# Nanobody variants against a DED domain-containing protein

The most distinctive residue of this site was a helical glutamate, whose negative charge lay beside a patch of isoleucines and a methionine. The target was a DED domain-containing protein from Bacilli, possibly a single domain of it, and the binder was a 112-residue nanobody. All structures and binding effects described here, however plausible, were computed and not measured.

Target sequence: MANLKRNMIELVTDVKEGELVTKKYLTPPFIPLTVVYTAIDLISEIEKENKASEKDLIDKLIDFVAKDLYKEQFSKDELINGLHAPDAIGVLQAQIMFIAQGQQSDETKKFLEKKN

Starting nanobody: EVQLVESGGGLVQAGGSLRLSCVASGITLKNKFMAWYRQPPGNERDWVATILRSYTAYADSVKGRFTVSRDNAKNTLYLQMNSLEPEDTATYYCWDFRLNIWGQGTLVTVSS

Co-folded model of the target and the binder:
């Protein structure tokens, strides 16, 4: 196993003189199966919840991505403030698709192609 | 037993439209995290769209042309495909995240 699949997320860290300052993070080089089980449990909870606010459901996705998937390379606040709001839920879903089916996001593919 | 069955595929001219259906039995589709994938001939299976509750997301290649939706009364997931291109030719599958189950697929062929 020379190179395991990794996914990328790009977060805005600042806006200077009308320009975005971003940082790119990769998932850890090894992701144990326990992370997949955590995602399954989380998604099962989201699917069954009838009374939770939309904020509560989004917070659960944010917790998983920041803590369980990216292992606190960034905080929850950095994730919340670093995603462009119209795209945010799709970005979070793409991270879960990665651990479930090995689907690298389009941004990850472009990033990895540049590095080669 | 839980099953997902896709239908609605066929031959269509470029620029045309199709609506695919994924009918579930043995589970209720309401709120579920589900996806559409496609496998072009001789290629790997590629993600097309996801739905979790009311939240949807799309691959860049289909944004603005495809729409995923769910009809809870019919226990059916849909993929509305508009402005079809030859590159959309593939076998289309629906998938359930939690159970990691796939349908058998429905073939879409888009001719020039």
């Amino acid at each position: 196993m020379a190179n395991l699949k990794r996914n990328m997320i790009e977060l805005v860290t600042d806006v200077k003189e009308g320009e975005l300052v971003t940082k790119k993070y990769l998932t850890p080089p090894f992701i144990p199966l326990t992370v997949v089980y955590t995602a399954i449990d989380l998604i099962s909870e989201i699917e069954k919840e009838n009374k939770a606010s939309e904020k509560d459901l989004i917070d659960k996705l944010i917790d998983f991505v920041a803590k369980d998937l990216y292992k606190e390379q960034f905080s929850k606040d950095e994730l919340i403030n670093g995603l462009h709001a119209p795209d945010a839920i799709g970005v979070l879903q793409a991270q879960i698709m990665f651990i479930a089916q090995g689907q690298q996001s389009d941004e990850t593919k472009k990033f990895l192609e540049k590095k080669n | 037993e839980v099953q997902l069955v896709e239908s609605g595929g066929g031959l269509v001219q470029a620029g045309g439209s199709l609506r695919l259906s994924c009918v579930a039995s043995g589970i209720t589709l309401k709120n579920k995290f589900m996806a559409w994938y496609r496998q072009p001939p001789g290629n790997e299976r590629d993600w097309v769209a996801t739905i979790l509750r009311s939240y949807t997301a799309y691959a860049d290649s289909v944004k603005g042309r495809f729409t995923v939706s769910r009809d809870n009364a019919k226990n059916t997931l849909y993929l509305q495909m508009n402005s079809l291109e030859p590159e959309d030719t593939a076998t289309y599958y629906c998938w359930d995240f939690r159970l990691n189950i796939w349908g058998q697929g429905t073939l879409v062929t888009v001719s020039s």

Numbering runs sequentially along each chain, not by an antibody scheme. That glutamate, the target's Glu47, formed salt bridges with the nanobody's Lys32 in CDR1 and Arg98 in CDR3. CDR2 reached toward the target's Ile46, Glu54 and Gln93, while the framework met its Met97 and Gln103. Each variant was made from, and compared with, the best design so far, called the working design. Substitutions always refer to the nanobody.

## 1. Tyr55Ser and Ala57Ser

In CDR2, Tyr55 hydrogen-bonded to the target's Glu54 and packed against Ile89, while Ala57 rested on the target's Gly90. The pair was predicted to be tolerated, with no clear gain, and was not kept. Ser55 hardly reached the target, but Ser57 made a hydrogen bond to the target's Gln93, which may have offset the missing ring.

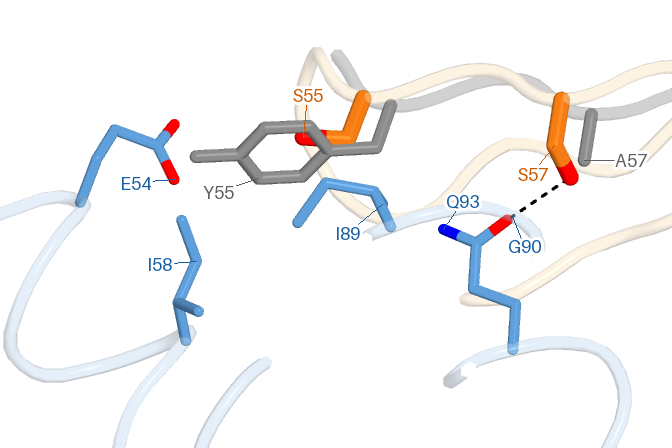
Tyr55Ser and Ala57Ser near the target's Glu54, Ile89 and Gln93, with old side chains gray, new ones orange and target residues blue. Throughout, dashed lines are the polar contacts of just the one model drawn; the text counts only contacts that most of the models share.

## 2. Leu52Thr and Phe97Asp

Leu52 in CDR2 touched the target's Ile46, and Phe97 in CDR3 covered a patch formed by the target's Ala39, Ile40, Ile43, Ile96 and Ala100. Predicted affinity was far lower, and no reliable complex emerged. Burying a carboxylate among nonpolar side chains is costly, though the threonine may have contributed too.

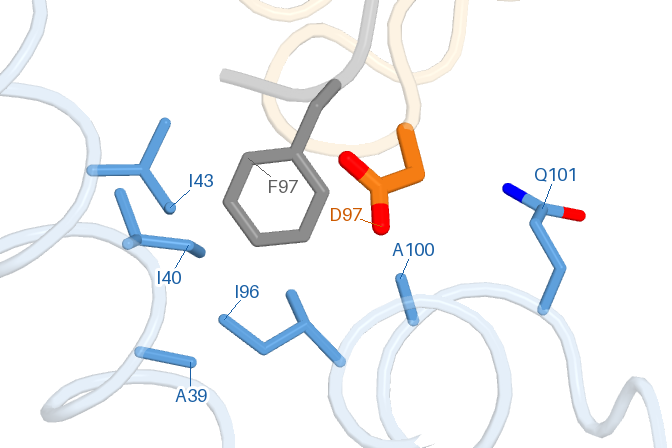
Phe97Asp, laid onto the earlier pose, beside the target's Ile40, Ile43, Ile96 and Ala100.

## 3. Ser54Glu and Tyr55Trp

Ser54 in CDR2 had no lasting target contact, while Tyr55 lay against the target's Glu54 and Ile89. This variant was predicted to bind more tightly and became the working design. Trp55 preserved the hydrogen bond to the target's Glu54 and extended onto its Leu57, Ile58 and Leu61. The nanobody's new glutamate found no steady partner, so the larger ring was the likelier cause.

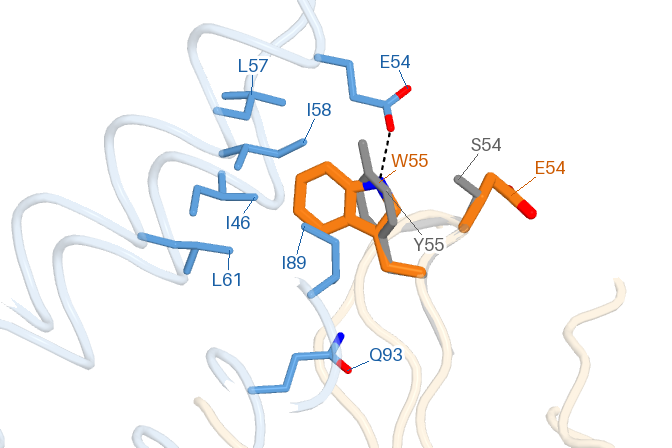
Tyr55Trp and Ser54Glu with the target's Glu54, Leu57, Ile58, Leu61 and Ile89.

## 4. Phe97Leu and Arg98Val

Phe97 spanned the nonpolar patch, but in the current model Arg98 only grazed the target's Ile40, Ser44 and Glu47. Together the substitutions were predicted to be advantageous, and both were carried forward. Leu97 touched the target's Ile43 and Ala100, and Val98 settled against Ile43 and Ser44. Compact side chains may have seated CDR3 better, and the like-charge approach of its Asp96 to the target's Glu47 disappeared.

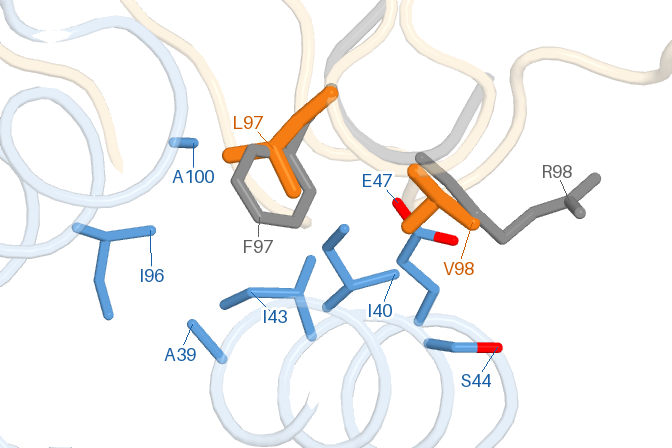
Phe97Leu and Arg98Val against the target's Ile43, Ser44, Glu47 and Ala100.

## 5. Asn31Leu and Leu97Trp

Asn31 in CDR1 hydrogen-bonded to the backbone of the target's Glu47, and Leu97 touched Ile43 and Ala100. Predicted affinity was lower, so the working design stood. Trp97 covered more of the patch and bonded to the backbone of the target's Ile96, but Leu31 could not make asparagine's hydrogen bond. Either that loss or the indole's bulk could have been responsible.

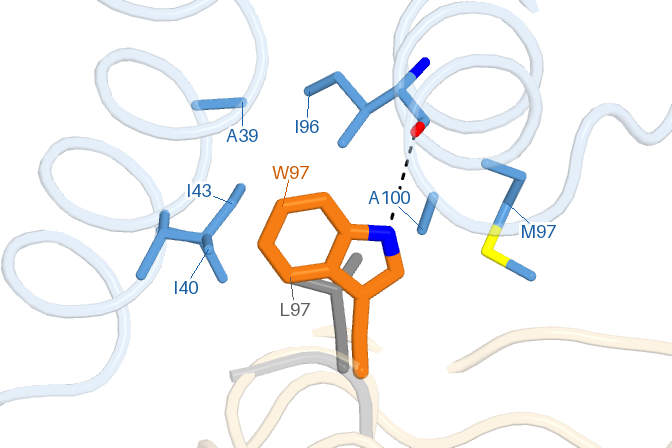
Leu97Trp among the target's Ile40, Ile43, Ile96 and Ala100.

## 6. Arg53Glu and Val98Phe

Arg53 in CDR2 hydrogen-bonded to the backbone of the target's Ile46 and Glu49, while Val98 lay on Ile43 and Ser44. The combination was predicted to be severely damaging and gave no dependable binding geometry. Glutamate cannot donate those bonds and would add negative charge to an acidic neighborhood. The phenylalanine may also have crowded the helix.

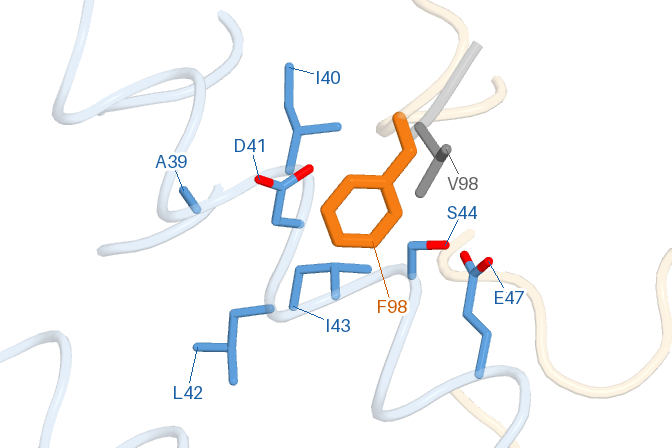
Val98Phe, laid onto the earlier pose, near the target's Ile40, Ile43, Ser44 and Glu47.

## 7. Leu97Met and Val98Pro

These CDR3 neighbors both touched the target's Ile43, with Leu97 also on Ala100 and Val98 on Ser44. The variant was predicted to bind much more weakly and was dropped. The nanobody's Met97 reached more of the patch, while Pro98 kept only the Ile43 contact. Proline may have distorted the loop, whose Asp96 again approached the target's Glu47.

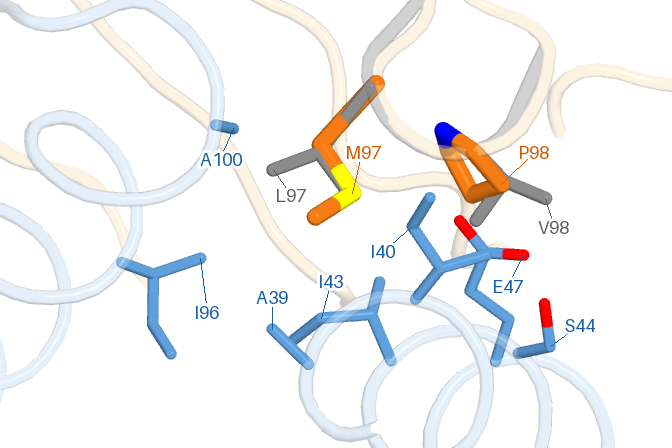
Leu97Met and Val98Pro beside the target's Ile40, Ile43, Ser44 and Ala100.

## 8. Thr50Asn and Ala59Ile

In CDR2, Thr50 packed against the target's Met97, and Ala59 was only marginally in contact with Asp106. Predicted affinity was essentially unchanged, and neither substitution was retained. Asn50 added a hydrogen bond to the target's Gln93, but the backbone of Trp55 lost its own, perhaps an even exchange. Ile59 remained peripheral.

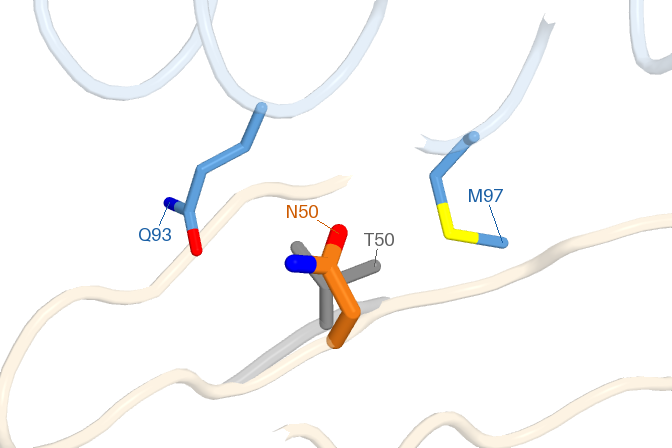
Thr50Asn next to the target's Gln93 and Met97.

## 9. Leu52Phe, Arg53Lys and Val98Glu

Leu52 and Arg53 both met the target's Ile46, Arg53 also bonded to the backbone of Glu49, and Val98 touched Ile43 and Ser44. The trio was predicted to be tolerated but did not displace the working design. Lys53 preserved arginine's backbone bonds, as expected of another long, positive donor. Phe52 spread onto the target's Ile43 and Glu47, and Glu98 bonded to Ser44, gains possibly cancelled by repulsion between Glu98 and the target's Glu47.

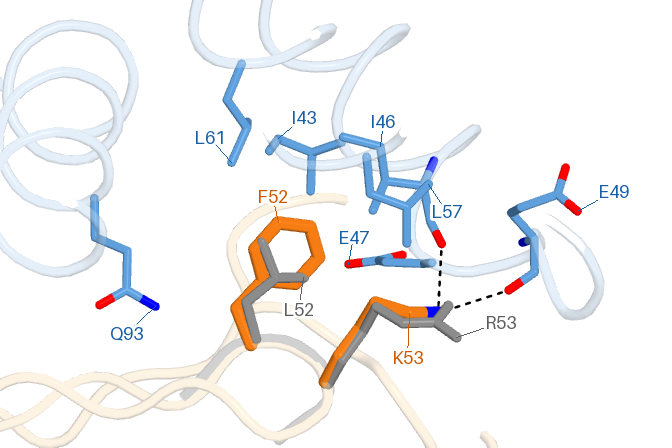
Arg53Lys and Leu52Phe around the target's Ile43, Ile46, Glu47 and Glu49.

## 10. Phe33Leu and Leu97Ala

Phe33 in CDR1 bridged the target's Ile43, Gln93, Ile96 and Met97, and Leu97 adjoined it on Ile43. Weaker binding was predicted, and the pair was set aside. Leu33 retained only its Ile43 packing and backbone bond to the target's Glu47, while Ala97 scarcely reached the surface. Shrinking both side chains probably left the nonpolar center underfilled.

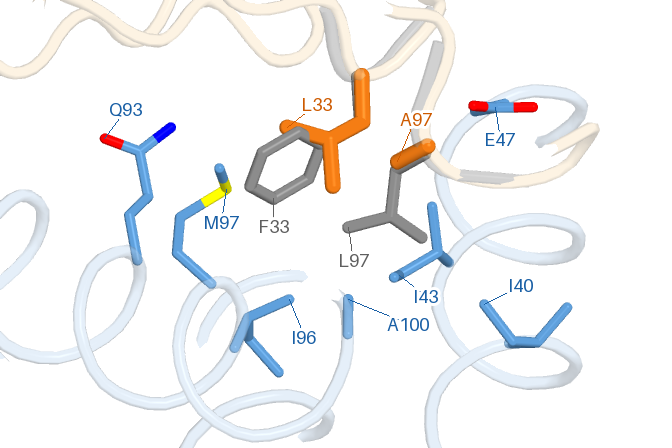
Phe33Leu and Leu97Ala facing the target's Ile43, Gln93, Ile96 and Met97.

## 11. Lys32Leu, Ile51Thr and Ala57Met

Lys32 formed a salt bridge with the target's Glu47, whereas Ile51 and Ala57 in CDR2 only brushed the region around Gln93. Predicted affinity was much lower, and the variant was discarded. Leu32 and the new Met57 added packing, but the salt bridge vanished, along with the hydrogen bonds from Asn31 and Phe33 to the target's Glu47. Disrupting that network was a plausible cause, though it was not tested alone.

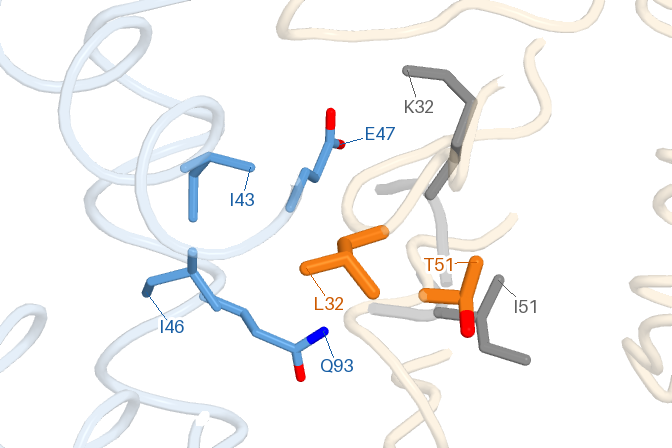
Lys32Leu and Ile51Thr with the target's Ile46, Glu47 and Gln93.

## 12. Thr50Leu and Leu97Phe

Thr50 rested on the target's Met97, and Leu97 on its Ile43 and Ala100. The substitutions were predicted to be neutral overall and were not adopted. Leu50 added packing against the target's Gln93, and Phe97 again covered the wider patch. However, Phe33 lost the target's Met97 and Trp55 lost its backbone bond to Gln93, which may have balanced the gains.

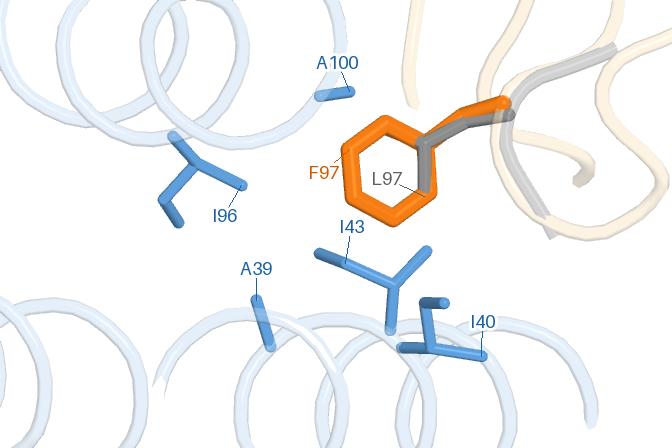
Leu97Phe over the target's Ala39, Ile40, Ile43, Ile96 and Ala100.

## 13. Leu52Lys and Trp55Phe

Leu52 touched the target's Ile46, and Trp55 bonded to the target's Glu54 while lying on Leu57, Ile58 and Ile89. Binding was predicted to be far weaker, with no trustworthy model of the complex. Phenylalanine lacks the indole's hydrogen-bond donor, and lysine would put a charge against an isoleucine. Since even serine had been tolerated at position 55 in variant 1, the lysine was the stronger suspect.

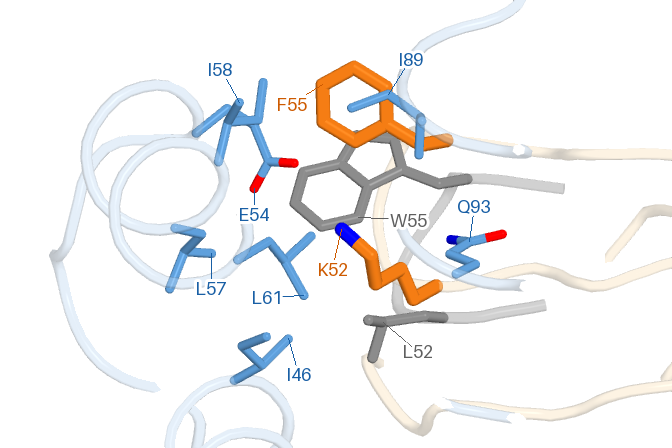
Trp55Phe and Leu52Lys near the target's Ile46, Glu54, Leu57 and Ile89.

## 14. Lys32Gln, Ala59Lys and Val98Pro

Lys32 paired with the target's Glu47, Ala59 skimmed Asp106, and Val98 touched Ile43 and Ser44. This set was predicted to be strongly damaging and was not kept. Lys59 formed a salt bridge with the target's Asp106, but Gln32 gave up the one with Glu47, and Pro98 left Ile43 and Ser44. Both charge removal at 32 and proline at 98 had appeared in earlier large losses, so either could have dominated.

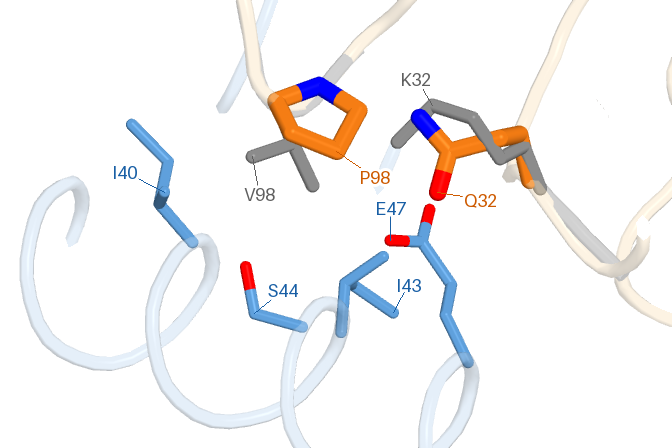
Val98Pro and Lys32Gln beside the target's Ile43, Ser44 and Glu47.

## 15. Phe33Leu, Ile51Phe and Leu52Ile

Phe33 spanned the nonpolar center, Ile51 made slight contact with the target's Gln93, and Leu52 touched Ile46. Predicted affinity fell sharply, leaving the working design in place. Leu33 again lost the target's Gln93, Ile96 and Met97, Phe51 found no stable contact, and Ile52 added Ile43. Hydrogen bonds from Asn31, Trp55 and Asp60 also disappeared, suggesting a broader disturbance of the fit.

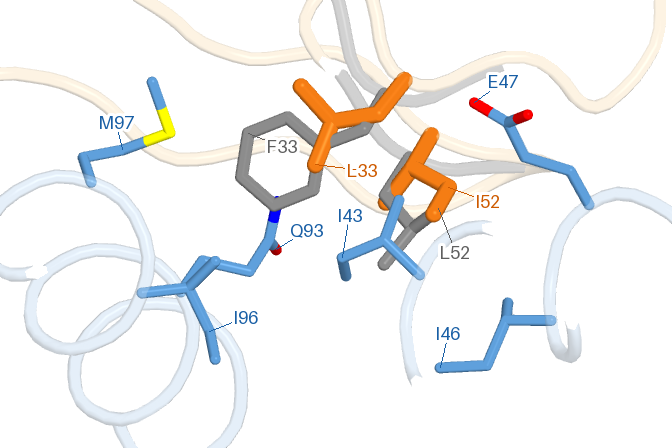
Phe33Leu and Leu52Ile with the target's Ile43, Ile46, Ile96 and Met97.

## 16. Thr50Tyr, Ala57Ser and Trp95Leu

Thr50 touched the target's Met97, Ala57 grazed Gly90 and Gln93, and Trp95 in CDR3 lay on Met97, Ala100 and Gln101. Predicted affinity was higher, and this became the working design. Tyr50 packed against the target's Gln93 and Met97, Ser57 bonded to Gln93, and Leu95 kept only Gln101. The framework's Tyr37 and Asp46 gained hydrogen bonds to the target's Gln103. Moving bulk from position 95 to 50 may have let the framework settle closer, but no substitution was isolated.

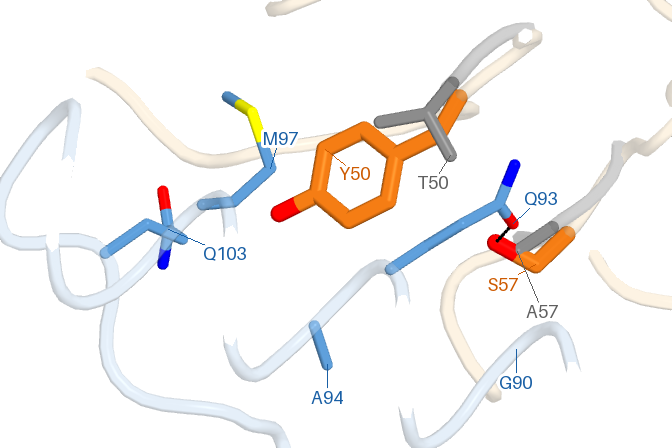
Thr50Tyr and Ala57Ser near the target's Gly90, Gln93, Met97 and Gln103.

## 17. Ser57Asn and Leu97Phe

Ser57 hydrogen-bonded to the target's Gln93, and Leu97 now touched the target's Ile43, Met97 and Ala100. The variant was predicted to bind more weakly and was dropped. Asn57 bonded to the backbone of the target's Gly90 instead, while Phe97 added Ile40 and Ile96. Losing the Gln93 bond, or the packing of Tyr37 on the target's Met97, may have outweighed these additions.

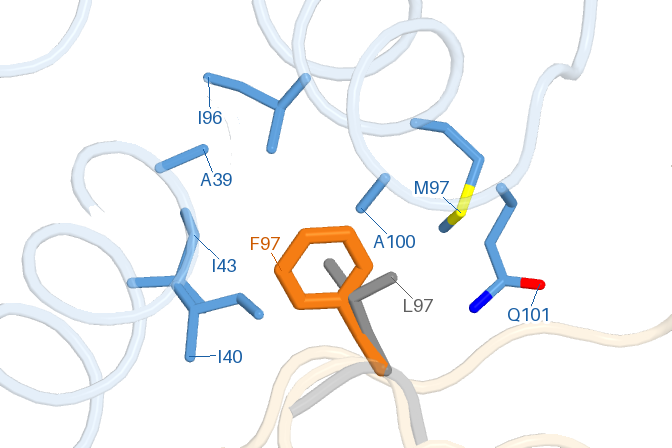
Leu97Phe among the target's Ile40, Ile43, Ile96, Met97 and Ala100.

## 18. Tyr50Thr and Trp55Leu

Tyr50 covered the target's Gln93 and Met97, and Trp55 engaged the target's Glu54 and the nonpolar residues around it. Replacing both rings was predicted to be highly damaging, so both stayed. Thr50 hardly reached its partners, and Leu55 lost the hydrogen bond to the target's Glu54 and the packing on Leu57, Ile58 and Ile89. Framework contacts with the target's Gln103 and Lys109 loosened too, consistent with a less secure seating.

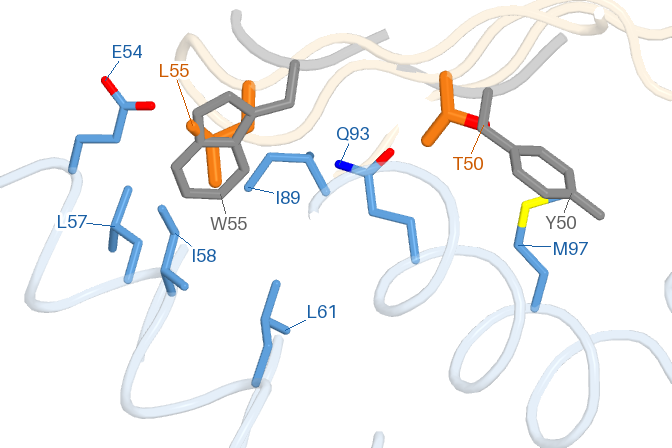
Trp55Leu and Tyr50Thr with the target's Glu54, Leu57, Ile89, Gln93 and Met97.

## 19. Tyr50Gln and Leu97Phe

Tyr50 and Leu97 both packed against the target's Met97, with Tyr50 also on Gln93 and Leu97 on Ile43 and Ala100. Predicted affinity was lower, and neither substitution was kept. Gln50 traded its packing for a bond to the backbone of the target's Gln93, and Tyr37 lost Gln103. Phe97 again touched more of the patch, which apparently did not compensate.

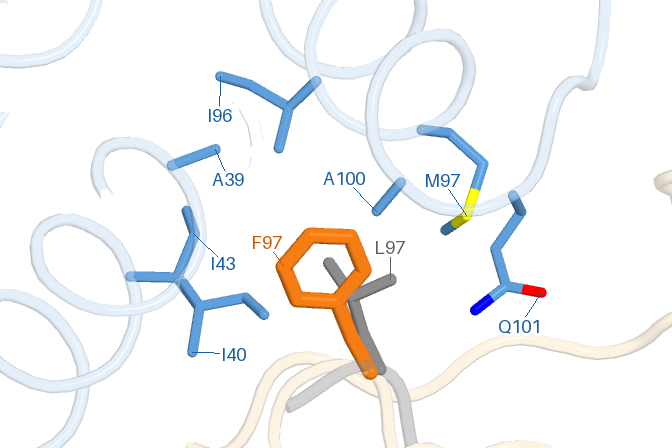
Leu97Phe against the target's Ile40, Ile43, Met97 and Ala100.

## What the target wanted from a binder

Variant 16 was the best design, carrying Thr50Tyr, Ser54Glu, Tyr55Trp, Ala57Ser, Trp95Leu, Phe97Leu and Arg98Val. It was predicted to bind far more tightly than the starting nanobody, with a confidently modelled interface.

Final nanobody: EVQLVESGGGLVQAGGSLRLSCVASGITLKNKFMAWYRQPPGNERDWVAYILREWTSYADSVKGRFTVSRDNAKNTLYLQMNSLEPEDTATYYCLDLVLNIWGQGTLVTVSS

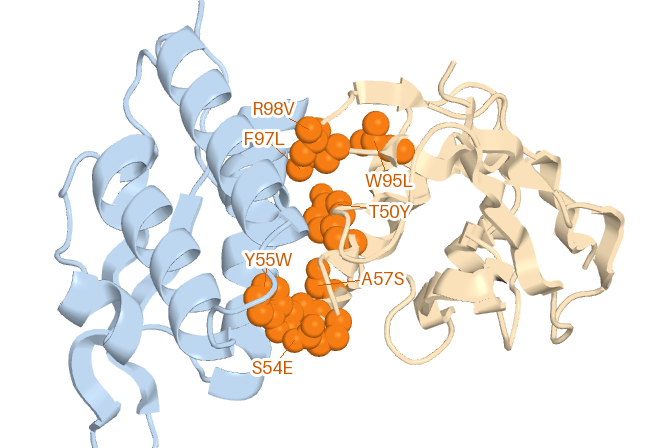
The final complex, with the target pale blue, the nanobody pale orange and side chains that differ from the start as orange spheres.

Because substitutions always came in groups, preferences at single positions remained inferences. Around the target's Glu47, the predictions favored keeping Asn31 as a hydrogen-bond donor and Lys32 as a positive partner, with arginine or lysine at 53 for the nearby backbone. Over the target's Ile43, Ile96 and Met97, they favored phenylalanine at 33 and compact nonpolar residues at 97 and 98. Larger side chains at 97 touched more of the target but never came with a predicted gain.

In CDR2, the predictions favored leucine or phenylalanine at 52 against the target's Ile46, and tryptophan at 55 to combine a bond to the target's Glu54 with nonpolar packing. Tyr50 and Ser57 suited the target's Gln93, in company with Leu95 and framework bonds to Gln103.

The predictions argued against proline at 98, aspartate at 97, glutamate at 53, polar or charged residues at 52, removing the charge at 32, and shrinking Phe33 or Tyr50.